A proline sat in a loop at the heart of this binding site, with an aspartate close by and a patch of largely nonpolar strand residues alongside. The target was the hydrogenase maturation nickel metallochaperone HypA from Actinomycetes, and the binder was a helical minibinder of 92 residues. Every structure and binding outcome described here was computed, not measured.

Target sequence: MTTPLDGNVLAGALANLLVPDPTNLQARCTNCGQVAPIAEAVVYPDAPGLVARCRTCDHVLAAIVDDKDKTYLSLSGLSAIALPK

Starting binder sequence: SSPEEIVQRRLRALKKRIENFMRFNELLIQNDDDGDKKERIKKRKIKRVLRKAERLLRALNEAEYVTKEELERAIEIFEELKEETMEVLRDN

Predicted starting complex, target first:
Amino acid sequence: MTTPLDGNVLAGALANLLVPDPTNLQARCTNCGQVAPIAEAVVYPDAPGLVARCRTCDHVLAAIVDDKDKTYLSLSGLSAIALPK
Amino acid sequence: SSPEEIVQRRLRALKKRIENFMRFNELLIQNDDDGDKKERIKKRKIKRVLRKAERLLRALNEAEYVTKEELERAIEIFEELKEETMEVLRDN
């Protein structure tokens, strides 16, 4: 039997997103499976935010919206992000 | 490009912009904290905008043909919806 852990254990791995240029990280589109740098996504700026779509299949990969107190980030179209060690 | 081809390209672009806008509004209501009255009012306003955007997109998708005049009206409606969301965000 294995006791589950809480999300605090992810802190170290998630900190690896904090690189000088996170758009160079490789990510996988959940729709078509294309693996590419996030920088290759097609970005549509339109108030109130940004949408990134897969260059290959046009699937929505990510969305960013600024609110007064928070920036919301959705990564719902990415099935994986490759993090540096 | 013919005038009809230009309208069809603009229509496809508009539909994509509406879809993207719907994603923004969905994100704005994902933070489901019911304790703050201001936050509940904000979310209700955003939900109304989202429903209007969904109806607009559905109408454009179901139309067999969209004239230039209808496209221009749809763009005006979309711009009004964007302003509604921006007003909610400014009042936050």

In the starting model, the binder's first helix lay across the target's strands, while its third helix met the target loop carrying Asp46 and that proline, Pro48. Each candidate was made from the best design so far and compared with it.

## Candidate 1: Leu89Arg

Carrying Leu89Arg, the binder was predicted to bind the target far less readily. Leu89, near the end of the binder's third helix, had rested against target Pro48. With arginine there, no reliable bound arrangement emerged. A long, charged side chain may have been a poor neighbour for the nonpolar proline ring.

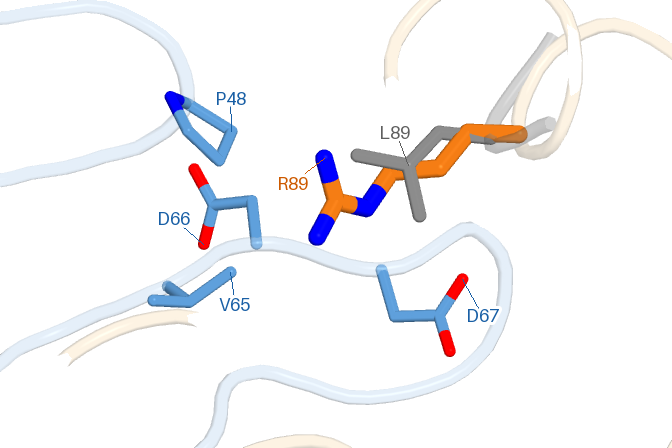
Leu89Arg laid onto the earlier design's pose, with the old side chain in gray, the new one in orange, and target Pro48, Val65, Asp66 and Asp67 in blue. Throughout, dashed lines are the polar contacts of just the one model drawn; some don't hold up in repeat predictions, and the text doesn't count them.

## Candidate 2: Leu89Lys

After Leu89Lys, the modelled binder held on much more loosely than the starting design. Lysine likewise replaced the leucine touching target Pro48 and left the binder without a settled position. Together, the two results suggested that positive charge was unwelcome here, despite the acidic target residues nearby.

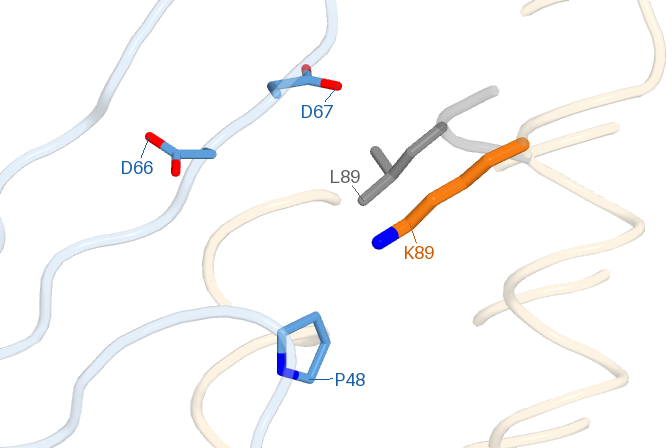
Leu89Lys beside target Pro48, Asp66 and Asp67.

## Candidate 3: Phe24Trp and Leu89Tyr

With Phe24Trp and Leu89Tyr together, predicted binding suffered badly. Binder Phe24, on the first helix, had nestled against the target from Asp46 through Val51 and against Val65, while binder Leu89 met Pro48. The candidate could not be placed with any certainty. Both substitutions added bulk, so crowding was plausible, but neither could be blamed alone.

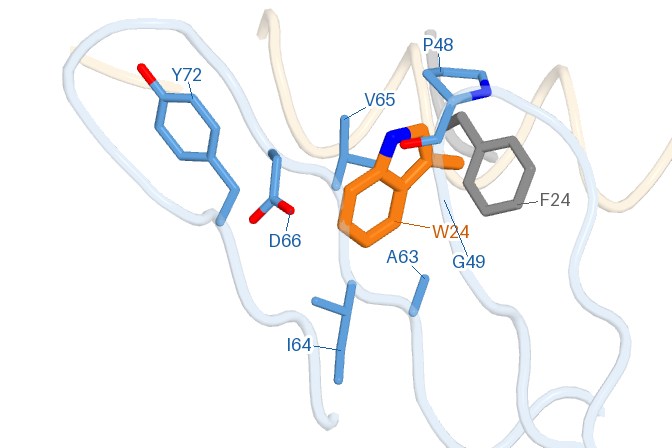
Phe24Trp laid onto the earlier design's pose, near target Pro48, Gly49, Val65 and Tyr72.

## Candidate 4: Asn20Gln

The Asn20Gln candidate's computed binding fell far short of the starting design's. On the binder's first helix, Asn20 had touched target Val51 and hydrogen-bonded to target Arg53. Glutamine offered the same amide on a chain one carbon longer, yet gave no dependable complex, suggesting that reach mattered as much as chemistry.

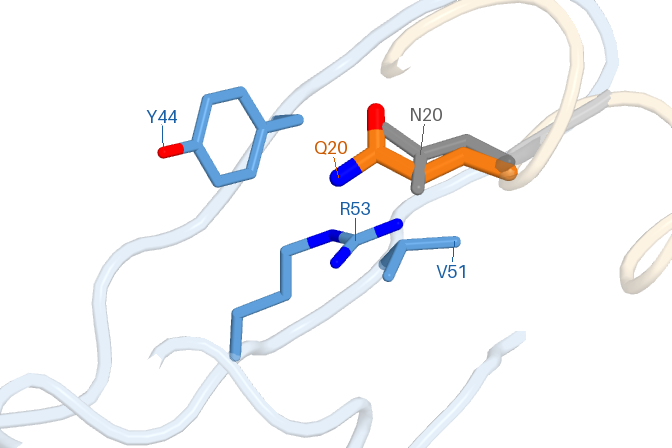
Asn20Gln laid onto the earlier design's pose, with target Tyr44, Val51 and Arg53.

## Candidate 5: Phe78Leu and Lys82Glu

With Phe78Leu and Lys82Glu introduced, predicted affinity fell sharply. Both sat on the binder's third helix, where Phe78 had only grazed target Asp46 and Lys82 had formed a salt bridge with it. No clear binding mode remained. Repulsion between the new glutamate and the aspartate was a likely cause, although the two substitutions were not separated.

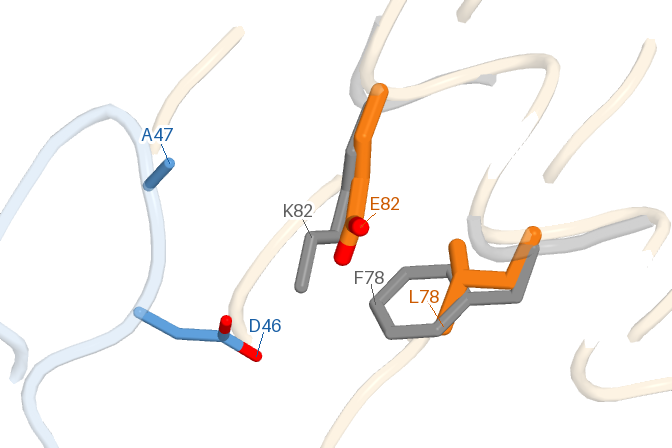
Lys82Glu and Phe78Leu laid onto the earlier design's pose, beside target Asp46 and Ala47.

## Candidate 6: Lys82Leu

For Lys82Leu, the computed verdict was an impaired binder. Leucine gave up the salt bridge to target Asp46 and merely brushed Ala47 and Pro48. Binder Phe21 also lost touch with target Pro48, and binder Met86 with target Ala47. The lysine's charge pairing may therefore have helped seat its neighbours against the loop.

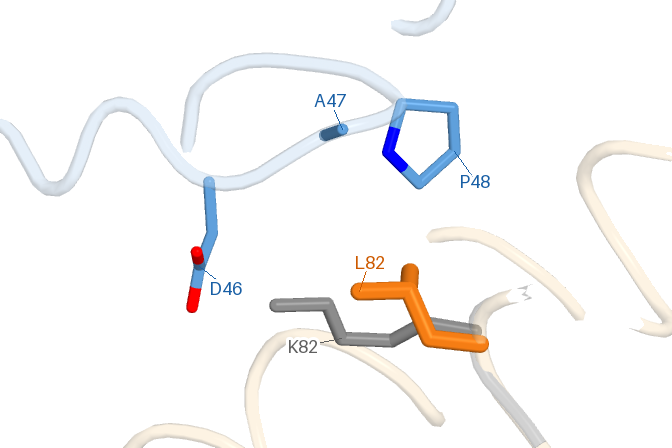
Lys82Leu next to target Asp46, Ala47 and Pro48.

## Candidate 7: Arg17His

Bearing Arg17His, the binder was expected to engage the target much less readily. Arg17 had reached from the binder's first helix to make its own salt bridge with target Asp46. The histidine version found no convincing fit. Shorter and mostly uncharged at neutral pH, histidine probably could not maintain that pairing.

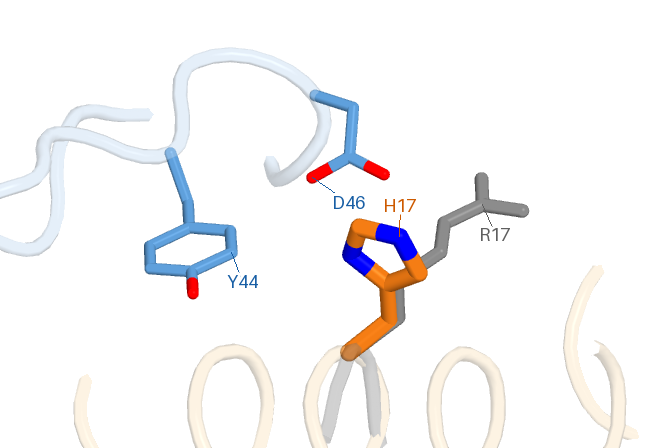
Arg17His with target Tyr44 and Asp46.

## Candidate 8: Lys16Leu

After Lys16Leu, the predicted grip was far looser than that of the starting design. Lys16, on the binder's first helix, had lain against target Tyr44 and Arg53, hydrogen-bonded to that tyrosine and formed a salt bridge with target Asp58. Leucine could supply neither polar interaction, which may explain why the binder's placement became uncertain.

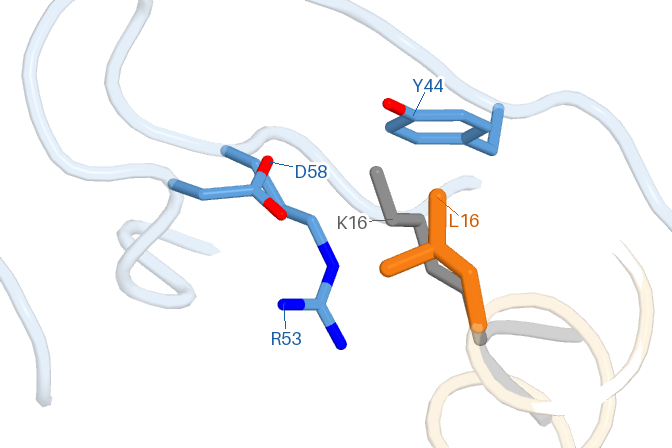
Lys16Leu among target Tyr44, Arg53 and Asp58.

## Candidate 9: Lys16Trp

In the case of Lys16Trp, modelled binding suffered severely. An aromatic ring could in principle stack against target Tyr44 or Arg53, but no well-defined complex resulted. Tryptophan, like leucine, lacked a positive charge to offer target Asp58, a plausible common cause. The starting design remained the best design so far.

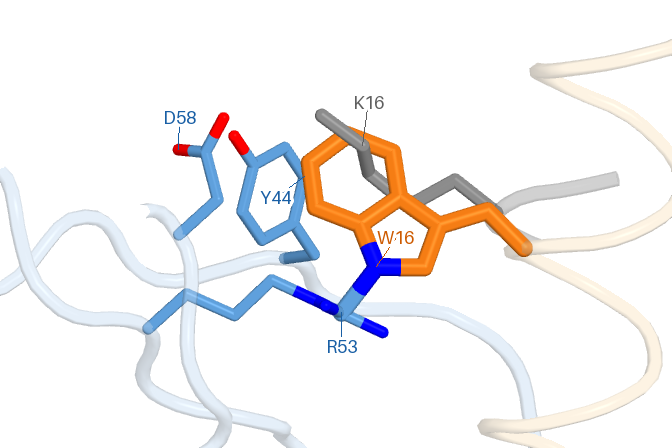
Lys16Trp among target Tyr44, Arg53 and Asp58.

## Candidate 10: Phe24Lys

The Phe24Lys candidate outperformed the starting design in predicted binding. Like the phenylalanine, the lysine lay against target Pro48, Gly49, Leu50, Val51 and Val65, and it added hydrogen bonds to the backbone of Asp46 and Pro48. Its flexible carbon chain apparently served as a nonpolar surface while its amino group satisfied the loop's carbonyl oxygens.

Elsewhere, binder Lys16 settled against target Asp58, and binder Thr85 gained contact with target Pro48 as binder Leu89 lost it. Phe24Lys was carried forward.

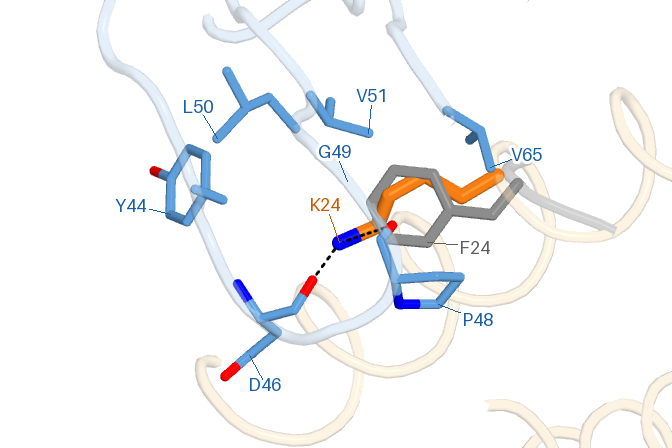
Phe24Lys with target Asp46, Pro48, Gly49, Leu50, Val51 and Val65.

## Candidate 11: Lys16Trp and Leu27Tyr

With Lys16Trp and Leu27Tyr introduced, computed affinity dropped steeply below that of the best design so far. The pair removed the lysine that bridged to target Asp58 and enlarged a first-helix leucine that had rested on target Ala63, Tyr72 and Ser74. No trustworthy arrangement emerged. Since Lys16Trp had already been damaging alone, the result revealed little about the tyrosine.

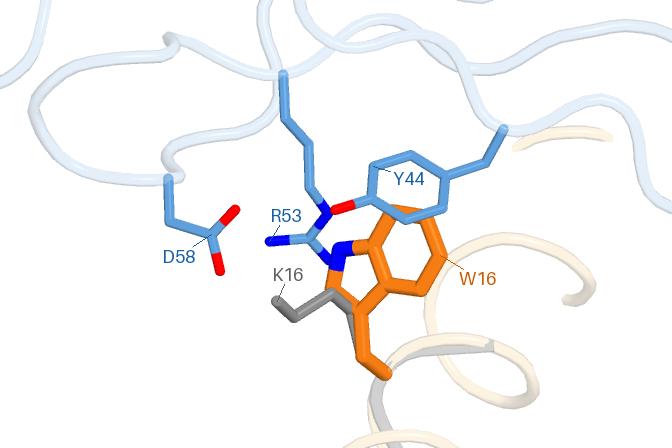
Lys16Trp laid onto the earlier design's pose, with target Tyr44, Arg53 and Asp58.

## Candidate 12: Asn31Met

For Asn31Met, the predicted verdict was an improved binder. At the end of the binder's first helix, Asn31 had originally hydrogen-bonded to target Tyr72, but in the best design so far it only skimmed that residue and target Lys70. Methionine packed against the tyrosine, probably because a longer, nonpolar side chain suited the aromatic ring. Asn31Met was kept alongside Phe24Lys.

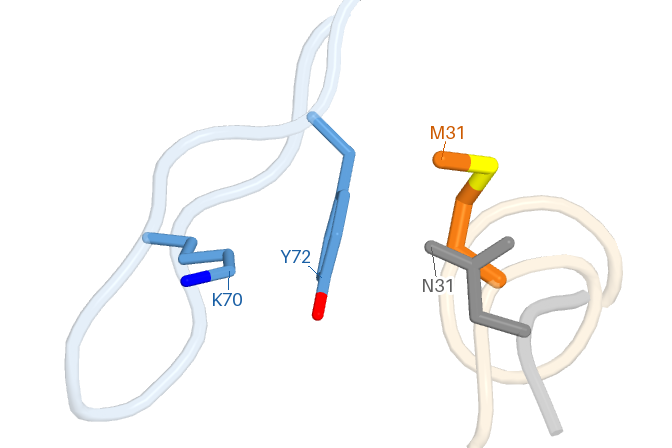
Asn31Met beside target Lys70 and Tyr72.

## Candidate 13: Leu27Phe

Given Leu27Phe, the binder was predicted to bind far less readily. Leucine had covered target Ala63, Val65, Tyr72, Leu73 and Ser74, whereas phenylalanine lost Ala63 and Leu73. Binder Arg23 came close to the like-charged target Arg53, binder Lys24 switched a backbone hydrogen bond from target Pro48 to Tyr44, and binder Asn20 also met Tyr44. The rigid ring seemed to fit the strands poorly and shift the surrounding interface, and it was not retained.

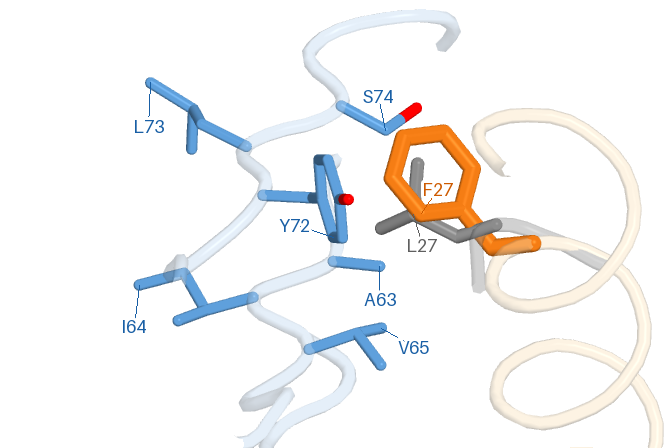
Leu27Phe against target Ala63, Val65, Tyr72, Leu73 and Ser74.

## Candidate 14: Lys24Tyr and Met31Phe

After Lys24Tyr and Met31Phe, the modelled binder held on more loosely than the best design so far. The new tyrosine hydrogen-bonded to the target backbone at Asp46 and Ala47 instead of Asp46 and Pro48, and it lost the lysine's contact with target Leu50 and Val51. Phenylalanine met target Tyr72 as methionine had. Binder Leu89 gained target Pro48 and Asp67, while binder Met86 lost target Ala47.

A poorer fit at binder position 24 was one possible explanation, but either substitution could have contributed. Neither was kept.

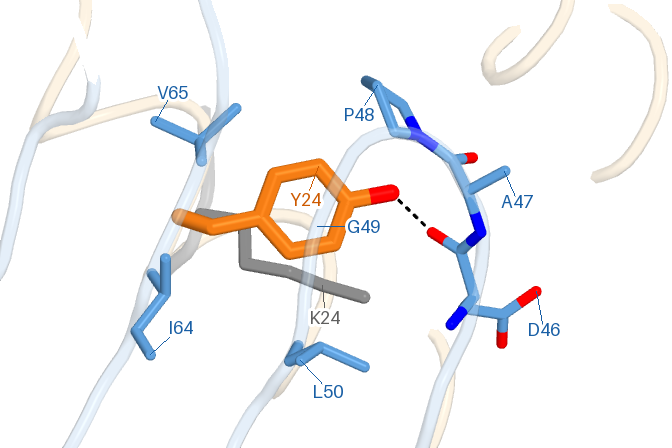
Lys24Tyr with target Asp46, Ala47, Pro48, Gly49, Leu50 and Val65.

## Candidate 15: Asp32Tyr

With Asp32Tyr, predicted binding improved. Asp32, in the loop after the binder's first helix, had made no lasting contact, whereas tyrosine reached target Asp67 with a hydrogen bond. Binder Asn20, Leu28 and Leu89 gained contact with target Tyr44, Tyr72 and Pro48, respectively, and binder Glu39 no longer sat near the like-charged Asp67. Exchanging an acid for a neutral hydrogen-bond donor plausibly suited this acidic spot. Asp32Tyr joined Phe24Lys and Asn31Met.

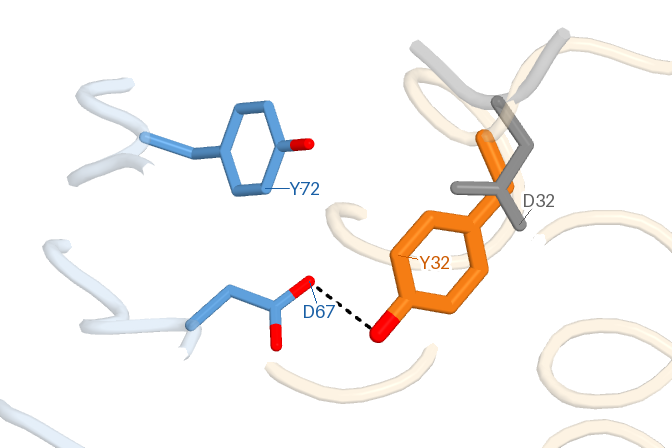
Asp32Tyr near target Asp67 and Tyr72.

## Candidate 16: Arg23Val and Lys24Met

The candidate with Arg23Val and Lys24Met outperformed the best design so far in computed binding. On the binder's first helix, valine touched target Val60 as arginine had. Methionine kept the lysine's packing from target Pro48 through Val51 and on Val65, but gave up its backbone hydrogen bonds. Binder Arg17 and Asn20 lost packing against target Asp46 and Tyr44, respectively, and binder Glu79 was no longer close to the like-charged Asp46.

The contacts alone did not explain the gain. Uncharged side chains may have been easier to withdraw from water onto this nonpolar surface, though neither substitution could be credited separately. Both were kept.

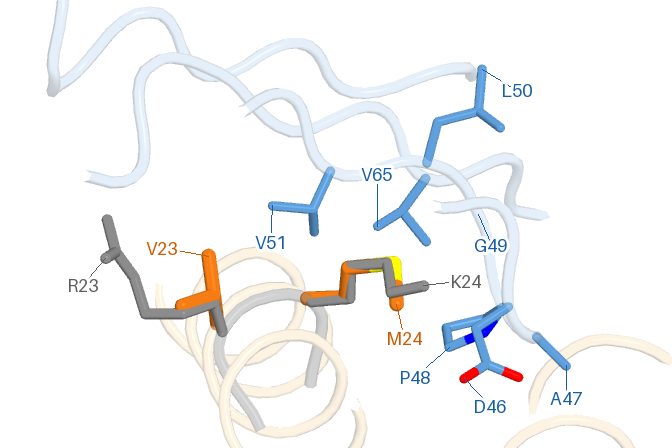
Lys24Met and Arg23Val, with target Pro48, Gly49, Leu50, Val51 and Val65.

## The best design overall

The best design differed from the start by Arg23Val, Phe24Met, Asn31Met and Asp32Tyr. It ranked far above the starting design in predicted binding, and its modelled interface was well defined.

Final binder sequence: SSPEEIVQRRLRALKKRIENFMVMNELLIQMYDDGDKKERIKKRKIKRVLRKAERLLRALNEAEYVTKEELERAIEIFEELKEETMEVLRDN

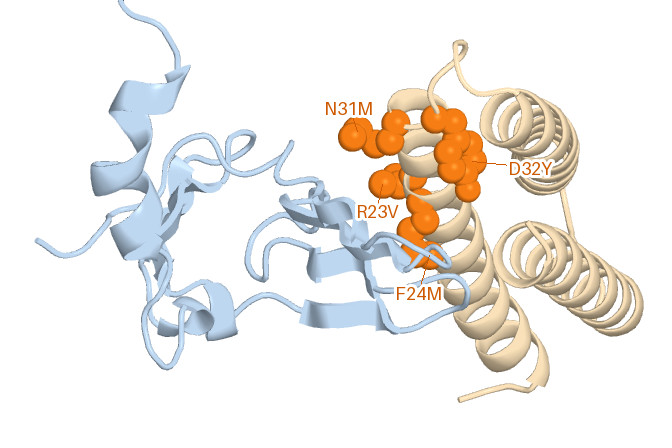
The whole final complex, with the target in pale blue, the binder in pale orange and the side chains that differ from the start as orange spheres.

## What this target wanted from a binder

The predictions favored a flexible, largely nonpolar centre on the binder's first helix. Position 24 did best with a long, unbranched side chain between target Pro48, Val51 and Val65: lysine surpassed phenylalanine, and methionine, paired with valine at 23, did better still. Leucine at 27 and methionine at 31 suited the surface around target Tyr72, while tyrosine at 32 reached target Asp67.

Around that centre, the predictions favored closely matched polar partners: binder Lys16 for target Asp58 and Tyr44, binder Arg17 and Lys82 for target Asp46, and the short amide of binder Asn20 for target Arg53. The changes to avoid in the binder were removing those positive charges, lengthening residue 20, placing phenylalanine at 27 and putting a positive charge at 89. Tryptophan and tyrosine at 24 also looked unfavorable, although each was tried only alongside another substitution.